Q: A lone tyrosine sits on a strand in the site this nanobody covers on its target, a YcfA family protein.

The target sequence is: MKLPVLKAKDVIATLEKLGFQVDHVTGSHYIMRHPDGRRAVVPCHANKDVKQGVLRSIIRQAGINLEEFKKLV

The starting nanobody, numbered sequentially rather than by an antibody scheme, is: QVQLQESGGGLVQAGGSLRLSCTTSGFTISDGIVSWFRQAPGEEREFVGRIIPRIGSTRYADSVKGRFTISRDNAKNTFYLQMNSLKTEDTAVYYCAAKDLRRRRVYWGQGTQVTVSS

The predicted pose of the binder on its target:
Amino acid sequence: MKLPVLKAKDVIATLEKLGFQVDHVTGSHYIMRHPDGRRAVVPCHANKDVKQGVLRSIIRQAGINLEEFKKLV
Amino acid sequence: QVQLQESGGGLVQAGGSLRLSCTTSGFTISDGIVSWFRQAPGEEREFVGRIIPRIGSTRYADSVKGRFTISRDNAKNTFYLQMNSLKTEDTAVYYCAAKDLRRRRVYWGQGTQVTVSS
Repeated sequence: MKLPVLKAKDVIATLEKLGFQVDHVTGSHYIMRHPDGRRAVVPCHANKDVKQGVLRSIIRQAGINLEEFKKLV
Repeated sequence: QVQLQESGGGLVQAGGSLRLSCTTSGFTISDGIVSWFRQAPGEEREFVGRIIPRIGSTRYADSVKGRFTISRDNAKNTFYLQMNSLKTEDTAVYYCAAKDLRRRRVYWGQGTQVTVSS
């Protein structure tokens, strides 16, 4: 299953649907936290797509598989 | 010191439109999440919507989706609430709020009254 091409805003919105919230920002990195203690880091670089390797890491941090993630996009 | 100031409130007939502004100082809105809340008499403060100004991402409460739109002007350090198809149940004091994501602090405006008459 191929990774979608997403901008940071799309990734943040998807993580919010999973119960994550933006906690703070460091540099260009949005630090997202879930009430259960999970943490995900979303780099935001202007209007650029999130790199595929970075997106894969974010999905892992969110604790779900790619299929579940894609359904929420 | 961070200050938020709402403006644009007033009396409007049901079905009408109104635009609120929130001007900020002491805080750069592109470093945060900025939001609108409202509170009717005897009720708890209710989330209306938020925008992440750096990236333009918006989210709205179900009760206002399709009728209200949040926008921003990062250069003016200002964000807005466009309210269309207003209903009497939209009557409330509207507050702007800003979460400074670098300092991890939340700031509130003083509120502006919106009254929707039938």

How are edits judged?

A: Each round edits the nanobody and compares it with the best design so far. All structures and effects on binding are computed predictions, not measurements.

Q: The first round is R102K in CDR3, where the arginine rests against target Val25. Should it be avoided?

A: Not necessarily; it's predicted to be neutral, and Arg102 stays. Lysine only grazes Val25, which suggests that this contact contributes little.

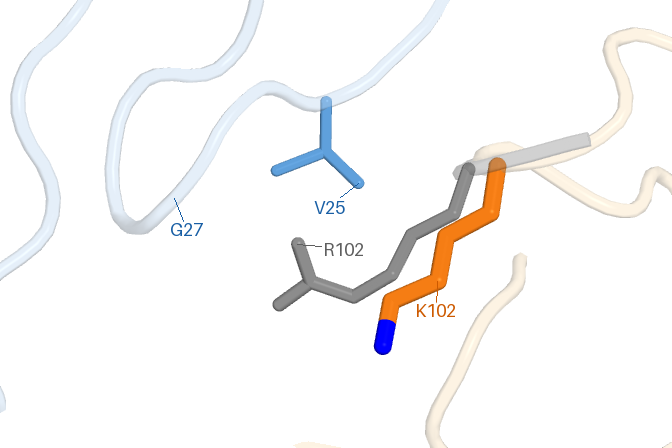
R102K near target Val25 and Gly27, with the old side chain gray, the new one orange and target residues blue. Only one of the repeated predictions is pictured each time, with dashes for its possible hydrogen bonds; the text follows the consensus of the predictions, so the two can differ.

Q: Lys99 in CDR3 hydrogen-bonds to the backbone of target Val22 and Asp23. Evaluate the effect of K99Y on affinity.

A: Predicted affinity falls sharply, and no reliable binding pose emerges. A bulky ring probably cannot replace a flexible amine reaching toward backbone carbonyls.

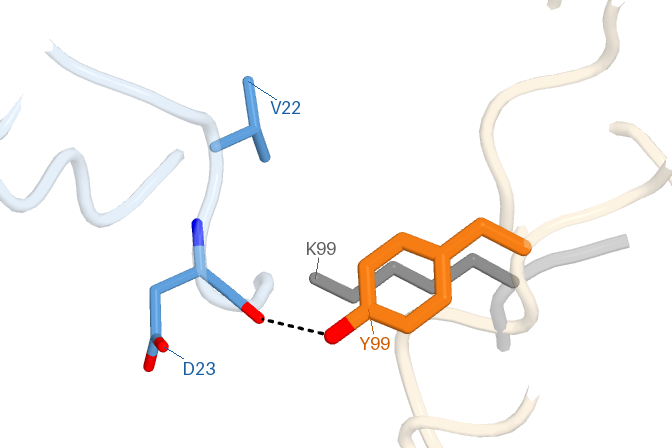
K99Y beside target Val22 and Asp23.

Q: Ile52 in CDR2 leans on that tyrosine, target Tyr30. Is I52V a gain-of-binding variant?

A: No, it loses heavily in predicted binding, and the nanobody's placement becomes uncertain. Valine is just one carbon smaller, so a close fit may matter here.

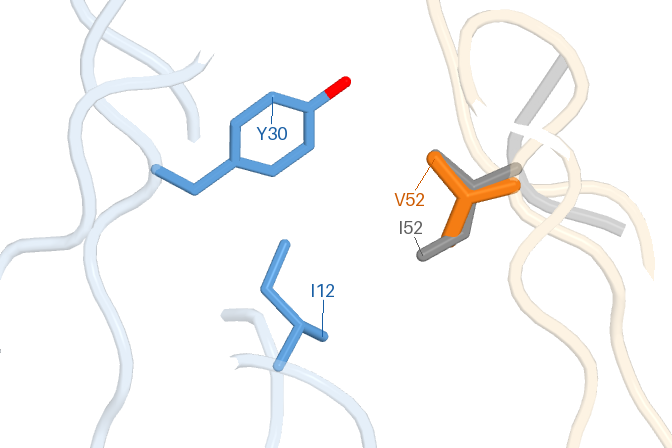
I52V with target Ile12 and Tyr30.

Q: This round pairs G56D in CDR2 with R104H in CDR3. Gly56 has no steady partner, while Arg104 forms a salt bridge with target Asp23, lies against His24 and sits near the like-charged Arg33. How does binding shift, if at all?

A: It shifts upward in the prediction, and both edits carry forward. Asp56 brushes target Lys9, and His104 keeps only the His24 contact. Elsewhere, binder Arg54 gains a hydrogen bond to the backbone of target Gly27, and binder Ile55 meets target Tyr30. Binder Leu101 and Arg102 leave target Tyr30 and Val25, respectively. An acid near Lys9 may help, but this round cannot separate the edits.

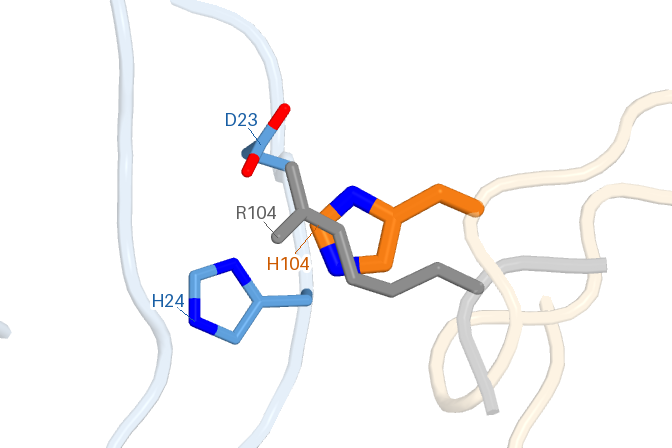
R104H beside target Asp23 and His24.

Q: Ile55 in CDR2 now touches target Lys9, Tyr30 and Cys44. Should I55L be avoided?

A: No, it boosts predicted binding and joins the best design so far. Leucine has the same partners, so the contacts don't explain the gain; its branching may simply fit better.

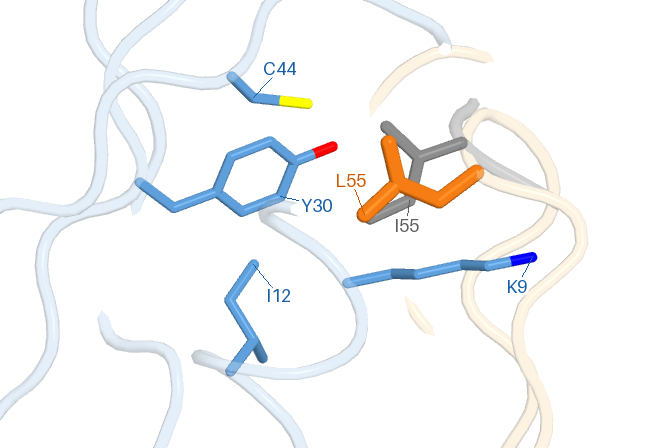
I55L among target Lys9, Ile12, Tyr30 and Cys44.

Q: Arg50 in CDR2 forms a salt bridge with Glu16 on the target's helix. What does R50H do to affinity?

A: Modelled affinity drops steeply. Histidine hydrogen-bonds to Glu16, but the salt bridge goes, along with some packing on target Lys9, Asp23 and Cys44. New hydrogen bonds from CDR3 to the target backbone apparently cannot compensate.

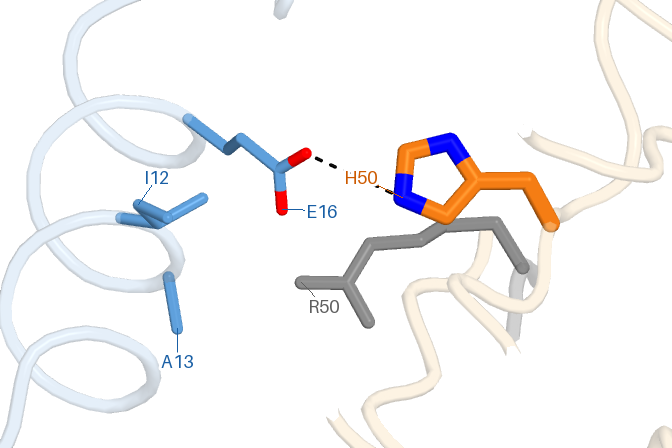
R50H near target Ile12, Ala13 and Glu16.

Q: Leu101 in CDR3 covers target Val22, His24 and Val25, and its backbone hydrogen-bonds to that of Val25. Does L101P gain binding?

A: No, a large loss is predicted. Proline still touches His24 and Val25 but loses Val22 and the backbone bond. It lacks an amide hydrogen and constrains the chain, which likely spoils pairing with the target strand.

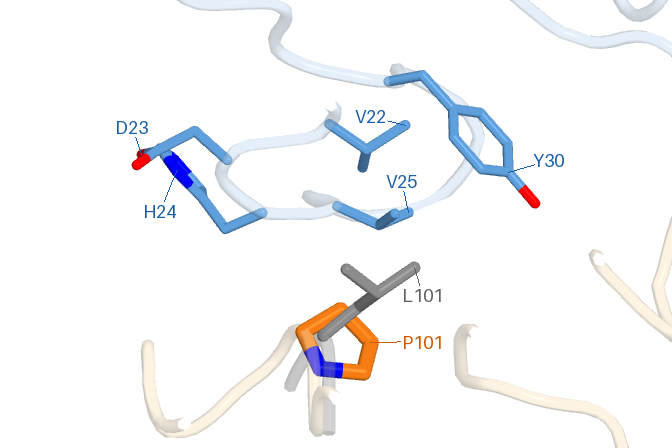
L101P along target Val22 to Val25, with Tyr30.

Q: Lys99 now bonds to the backbone of target Val22 and rests on Asp23. Can you tell me how binding shifts with K99F?

A: It's expected to shift far downward, with no dependable pose. Phenylalanine's side chain cannot donate a hydrogen bond and, like tyrosine's, may be too bulky.

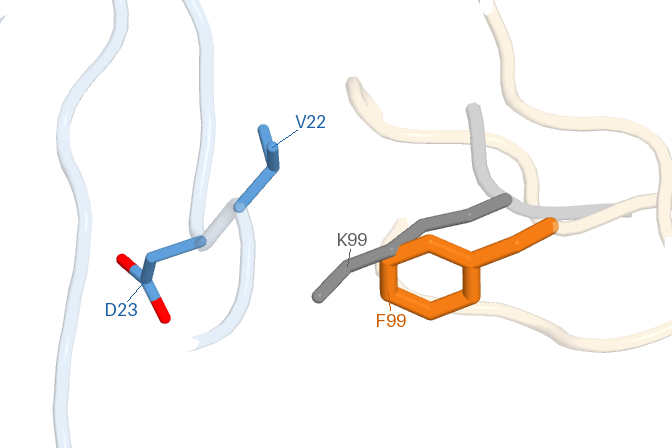
K99F beside target Val22 and Asp23.

Q: Arg59 in CDR2 lies against target Ala13 and Glu16, forming a salt bridge with the latter. Should R59Q be avoided?

A: Yes, predicted binding drops. Glutamine still touches Ala13 and hydrogen-bonds to its backbone and to Glu16, while binder Leu55 leaves target Cys44. Losing both the charge pairing and the packing at Glu16 may be the cost.

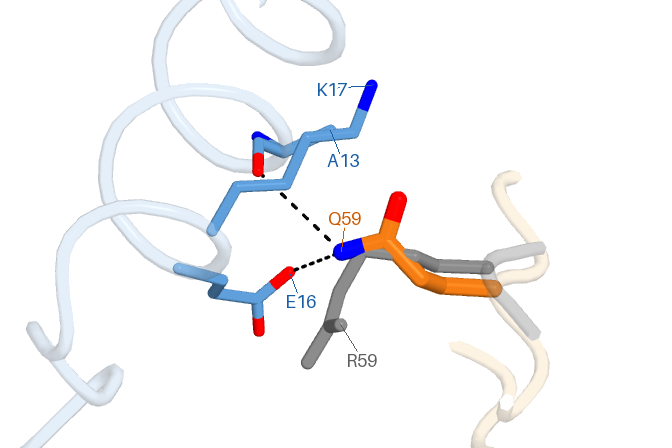
R59Q with target Ala13, Glu16 and Lys17.

Q: Evaluate R50N, which swaps an arginine paired with target Glu16 for a short amide.

A: Computed affinity decreases greatly. Asparagine finds no lasting contact, probably for lack of reach and charge. Packing on target Cys44 and Asp23 also goes, though binder Lys99 gains a bond to the Asp23 backbone.

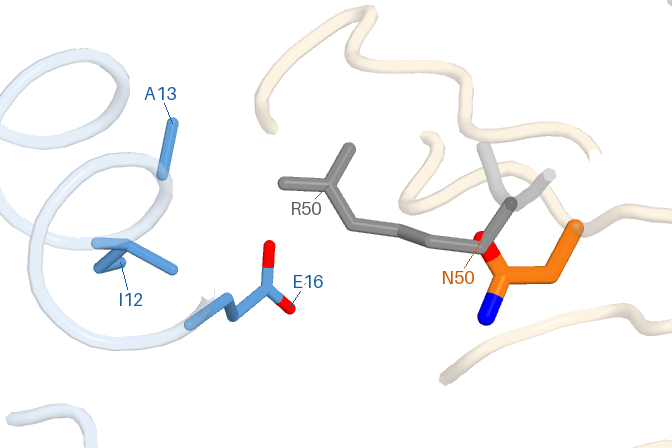
R50N near target Ile12, Ala13 and Glu16.

Q: R59Y puts a ring where arginine meets target Ala13 and Glu16. Does it count as a gain?

A: No, predicted binding is about level, so Arg59 stays. Tyrosine lies against target Glu16 and Lys17, and binder Lys99 adds a bond to the backbone of target Asp23. Packing along the helix may make up for this salt bridge.

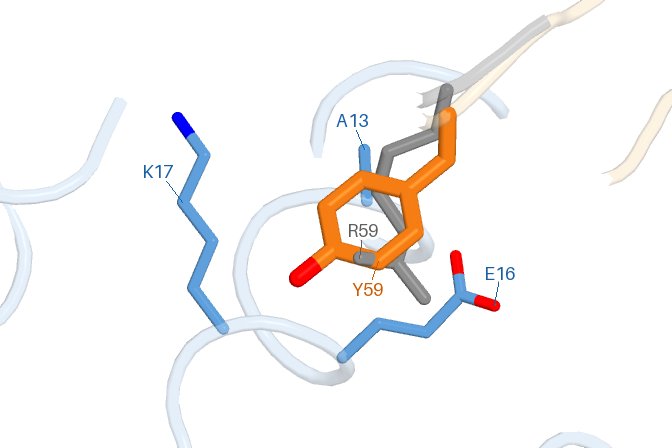
R59Y with target Ala13, Glu16 and Lys17.

Q: His104 sits against target His24. Does binding shift with H104N?

A: It doesn't shift appreciably in the prediction, and the edit isn't kept. Asparagine holds the same contact, so a ring seems unnecessary. Binder Lys99 again picks up the backbone of target Asp23.

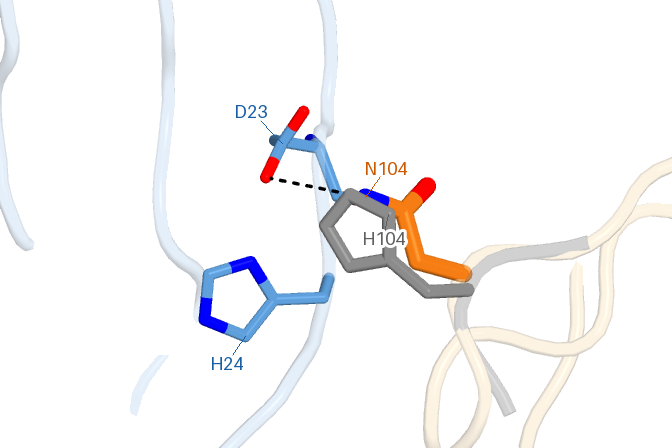
H104N beside target Asp23 and His24.

Q: R59N and K99N come together, replacing the arginine on target Ala13 and Glu16 and the lysine on target Val22 and Asp23. Should the pair be avoided?

A: Yes, modelled binding falls a long way. Asn59 hydrogen-bonds to Glu16, while Asn99 scarcely reaches Val22. Both positions lose length and charge, and either could be responsible.

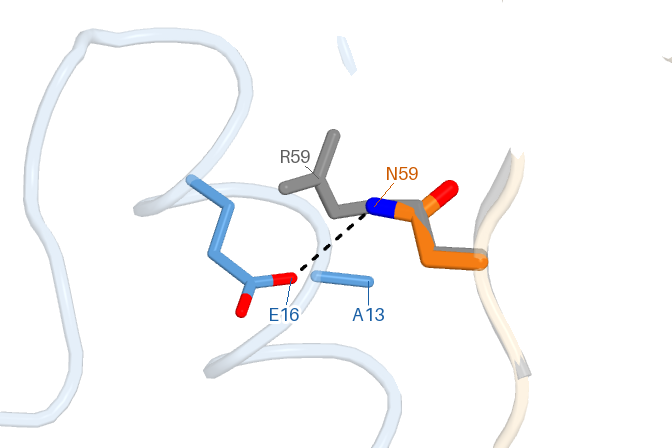
R59N with target Ala13 and Glu16.

Q: Ile33 in CDR1 presses on target Val22. How does I33H affect affinity?

A: Predicted affinity is much lower. Histidine only skims Val22, and a polar ring is probably a poor partner for that hydrophobic side chain.

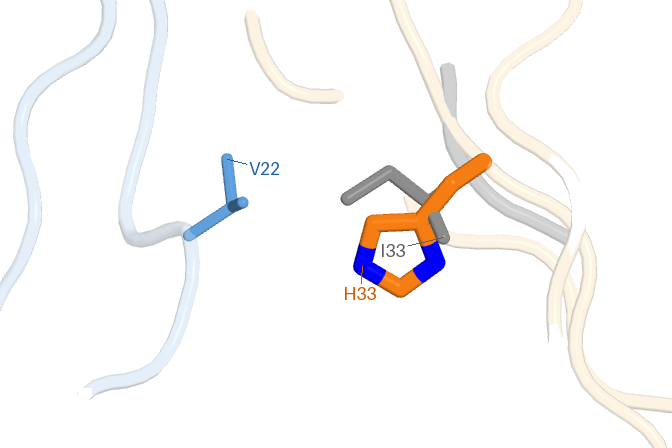
I33H next to target Val22.

Q: R50K keeps the positive charge that pairs with target Glu16. Should it be considered a gain-of-binding variant?

A: No, the predicted loss is large. Lysine retains the salt bridge, and binder Arg54 even gains contact with target Tyr30, so the contacts don't account for it. Arginine's reach and flat, forked tip may matter beyond its charge.

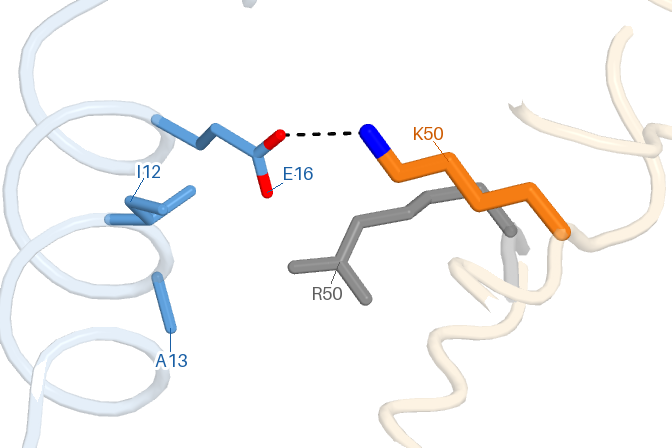
R50K near target Ile12, Ala13 and Glu16.

Q: Leu55 nestles against target Lys9, Tyr30 and Cys44. Which way, if any, does binding move with L55M?

A: It's predicted to stay about the same, so Leu55 remains. Methionine keeps those partners and adds target Ile12, while binder Leu101 regains Tyr30. The cost of ordering a more flexible side chain may offset the extra contact.

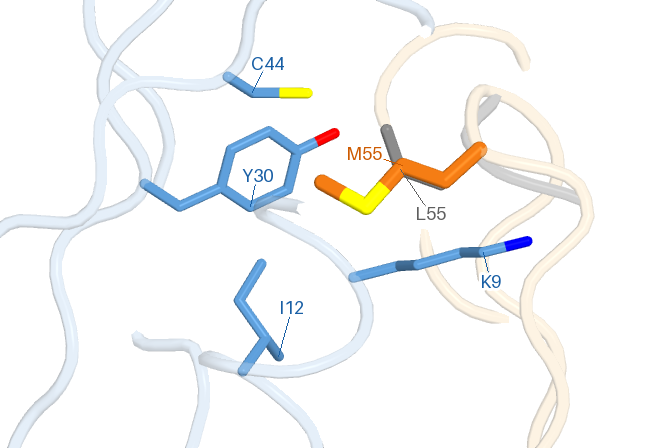
L55M among target Lys9, Ile12, Tyr30 and Cys44.

Q: R50I puts a hydrophobic residue where arginine bridges to target Glu16. Is it one to avoid?

A: Yes, predicted binding plunges, and there is no trustworthy pose. Isoleucine presumably leaves the acid without a needed partner.

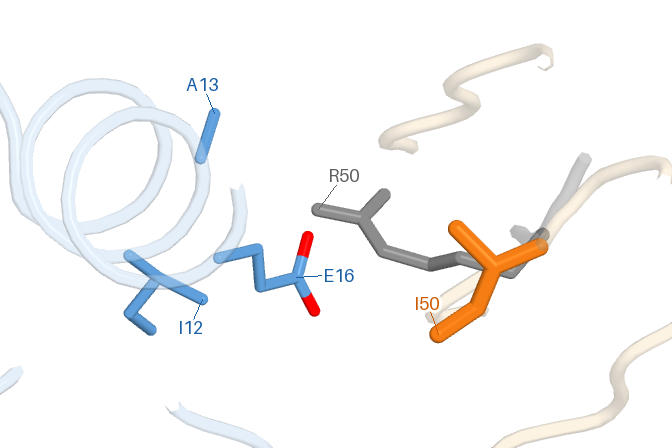
R50I near target Ile12, Ala13 and Glu16.

Q: Evaluate R50N with L101F, changing both the arginine on target Glu16 and the leucine on target Val22, His24 and Val25.

A: Expected affinity decreases sharply, and the complex is too uncertain to read contacts from. R50N alone already brings a large predicted loss, so this says little about phenylalanine.

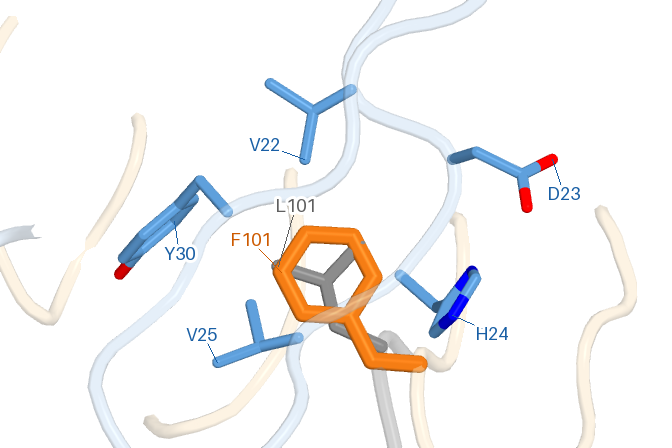
L101F along target Val22 to Val25, with Tyr30.

Q: H104R returns arginine to the spot where histidine touches target His24. Is that a gain-of-binding variant?

A: Yes, it's predicted to gain binding, and it is kept. Arginine holds His24 and restores the salt bridge with target Asp23, while binder Leu101 regains target Tyr30. These gains seem to outweigh repulsion from target Arg33. That hints that G56D drove the earlier paired improvement, though it is never tried alone.

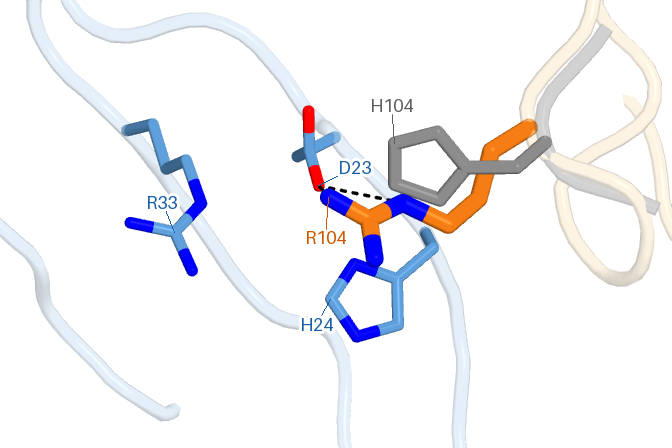
H104R with target Asp23, His24 and Arg33.

Q: Which design is best overall?

A: The one carrying G56D and I55L, with Arg104 restored. It is predicted to bind far better than the start, and its interface is modelled with confidence.

Its sequence is: QVQLQESGGGLVQAGGSLRLSCTTSGFTISDGIVSWFRQAPGEEREFVGRIIPRLDSTRYADSVKGRFTISRDNAKNTFYLQMNSLKTEDTAVYYCAAKDLRRRRVYWGQGTQVTVSS

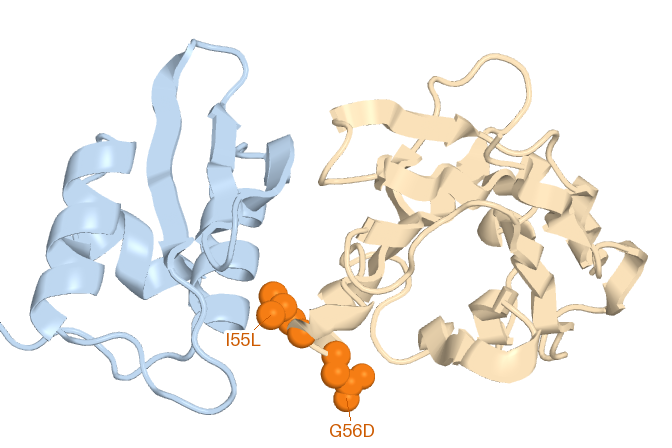
The whole final complex, with the target pale blue, the binder pale orange and the G56D and I55L side chains as orange spheres.

Q: What does this target want from a binder?

A: At the target's helix, the predictions favor arginine at binder position 50 facing Glu16, where even lysine falls well short. Position 59 takes arginine or tyrosine, both lying along that glutamate, better than glutamine.

Along the target strand from Val22 to Val25, they favor binder Lys99 and Leu101 for bonding to the backbone, hydrophobic Ile33 against Val22, and Arg104 paired with Asp23. Position 102 tolerates lysine. Near target Lys9 and Tyr30, they favor leucine or methionine at binder position 55, isoleucine at 52 and probably aspartate at 56.

They argue against replacing binder Arg50, trimming Ile52, or placing an aromatic ring at 99, proline at 101 or histidine at 33.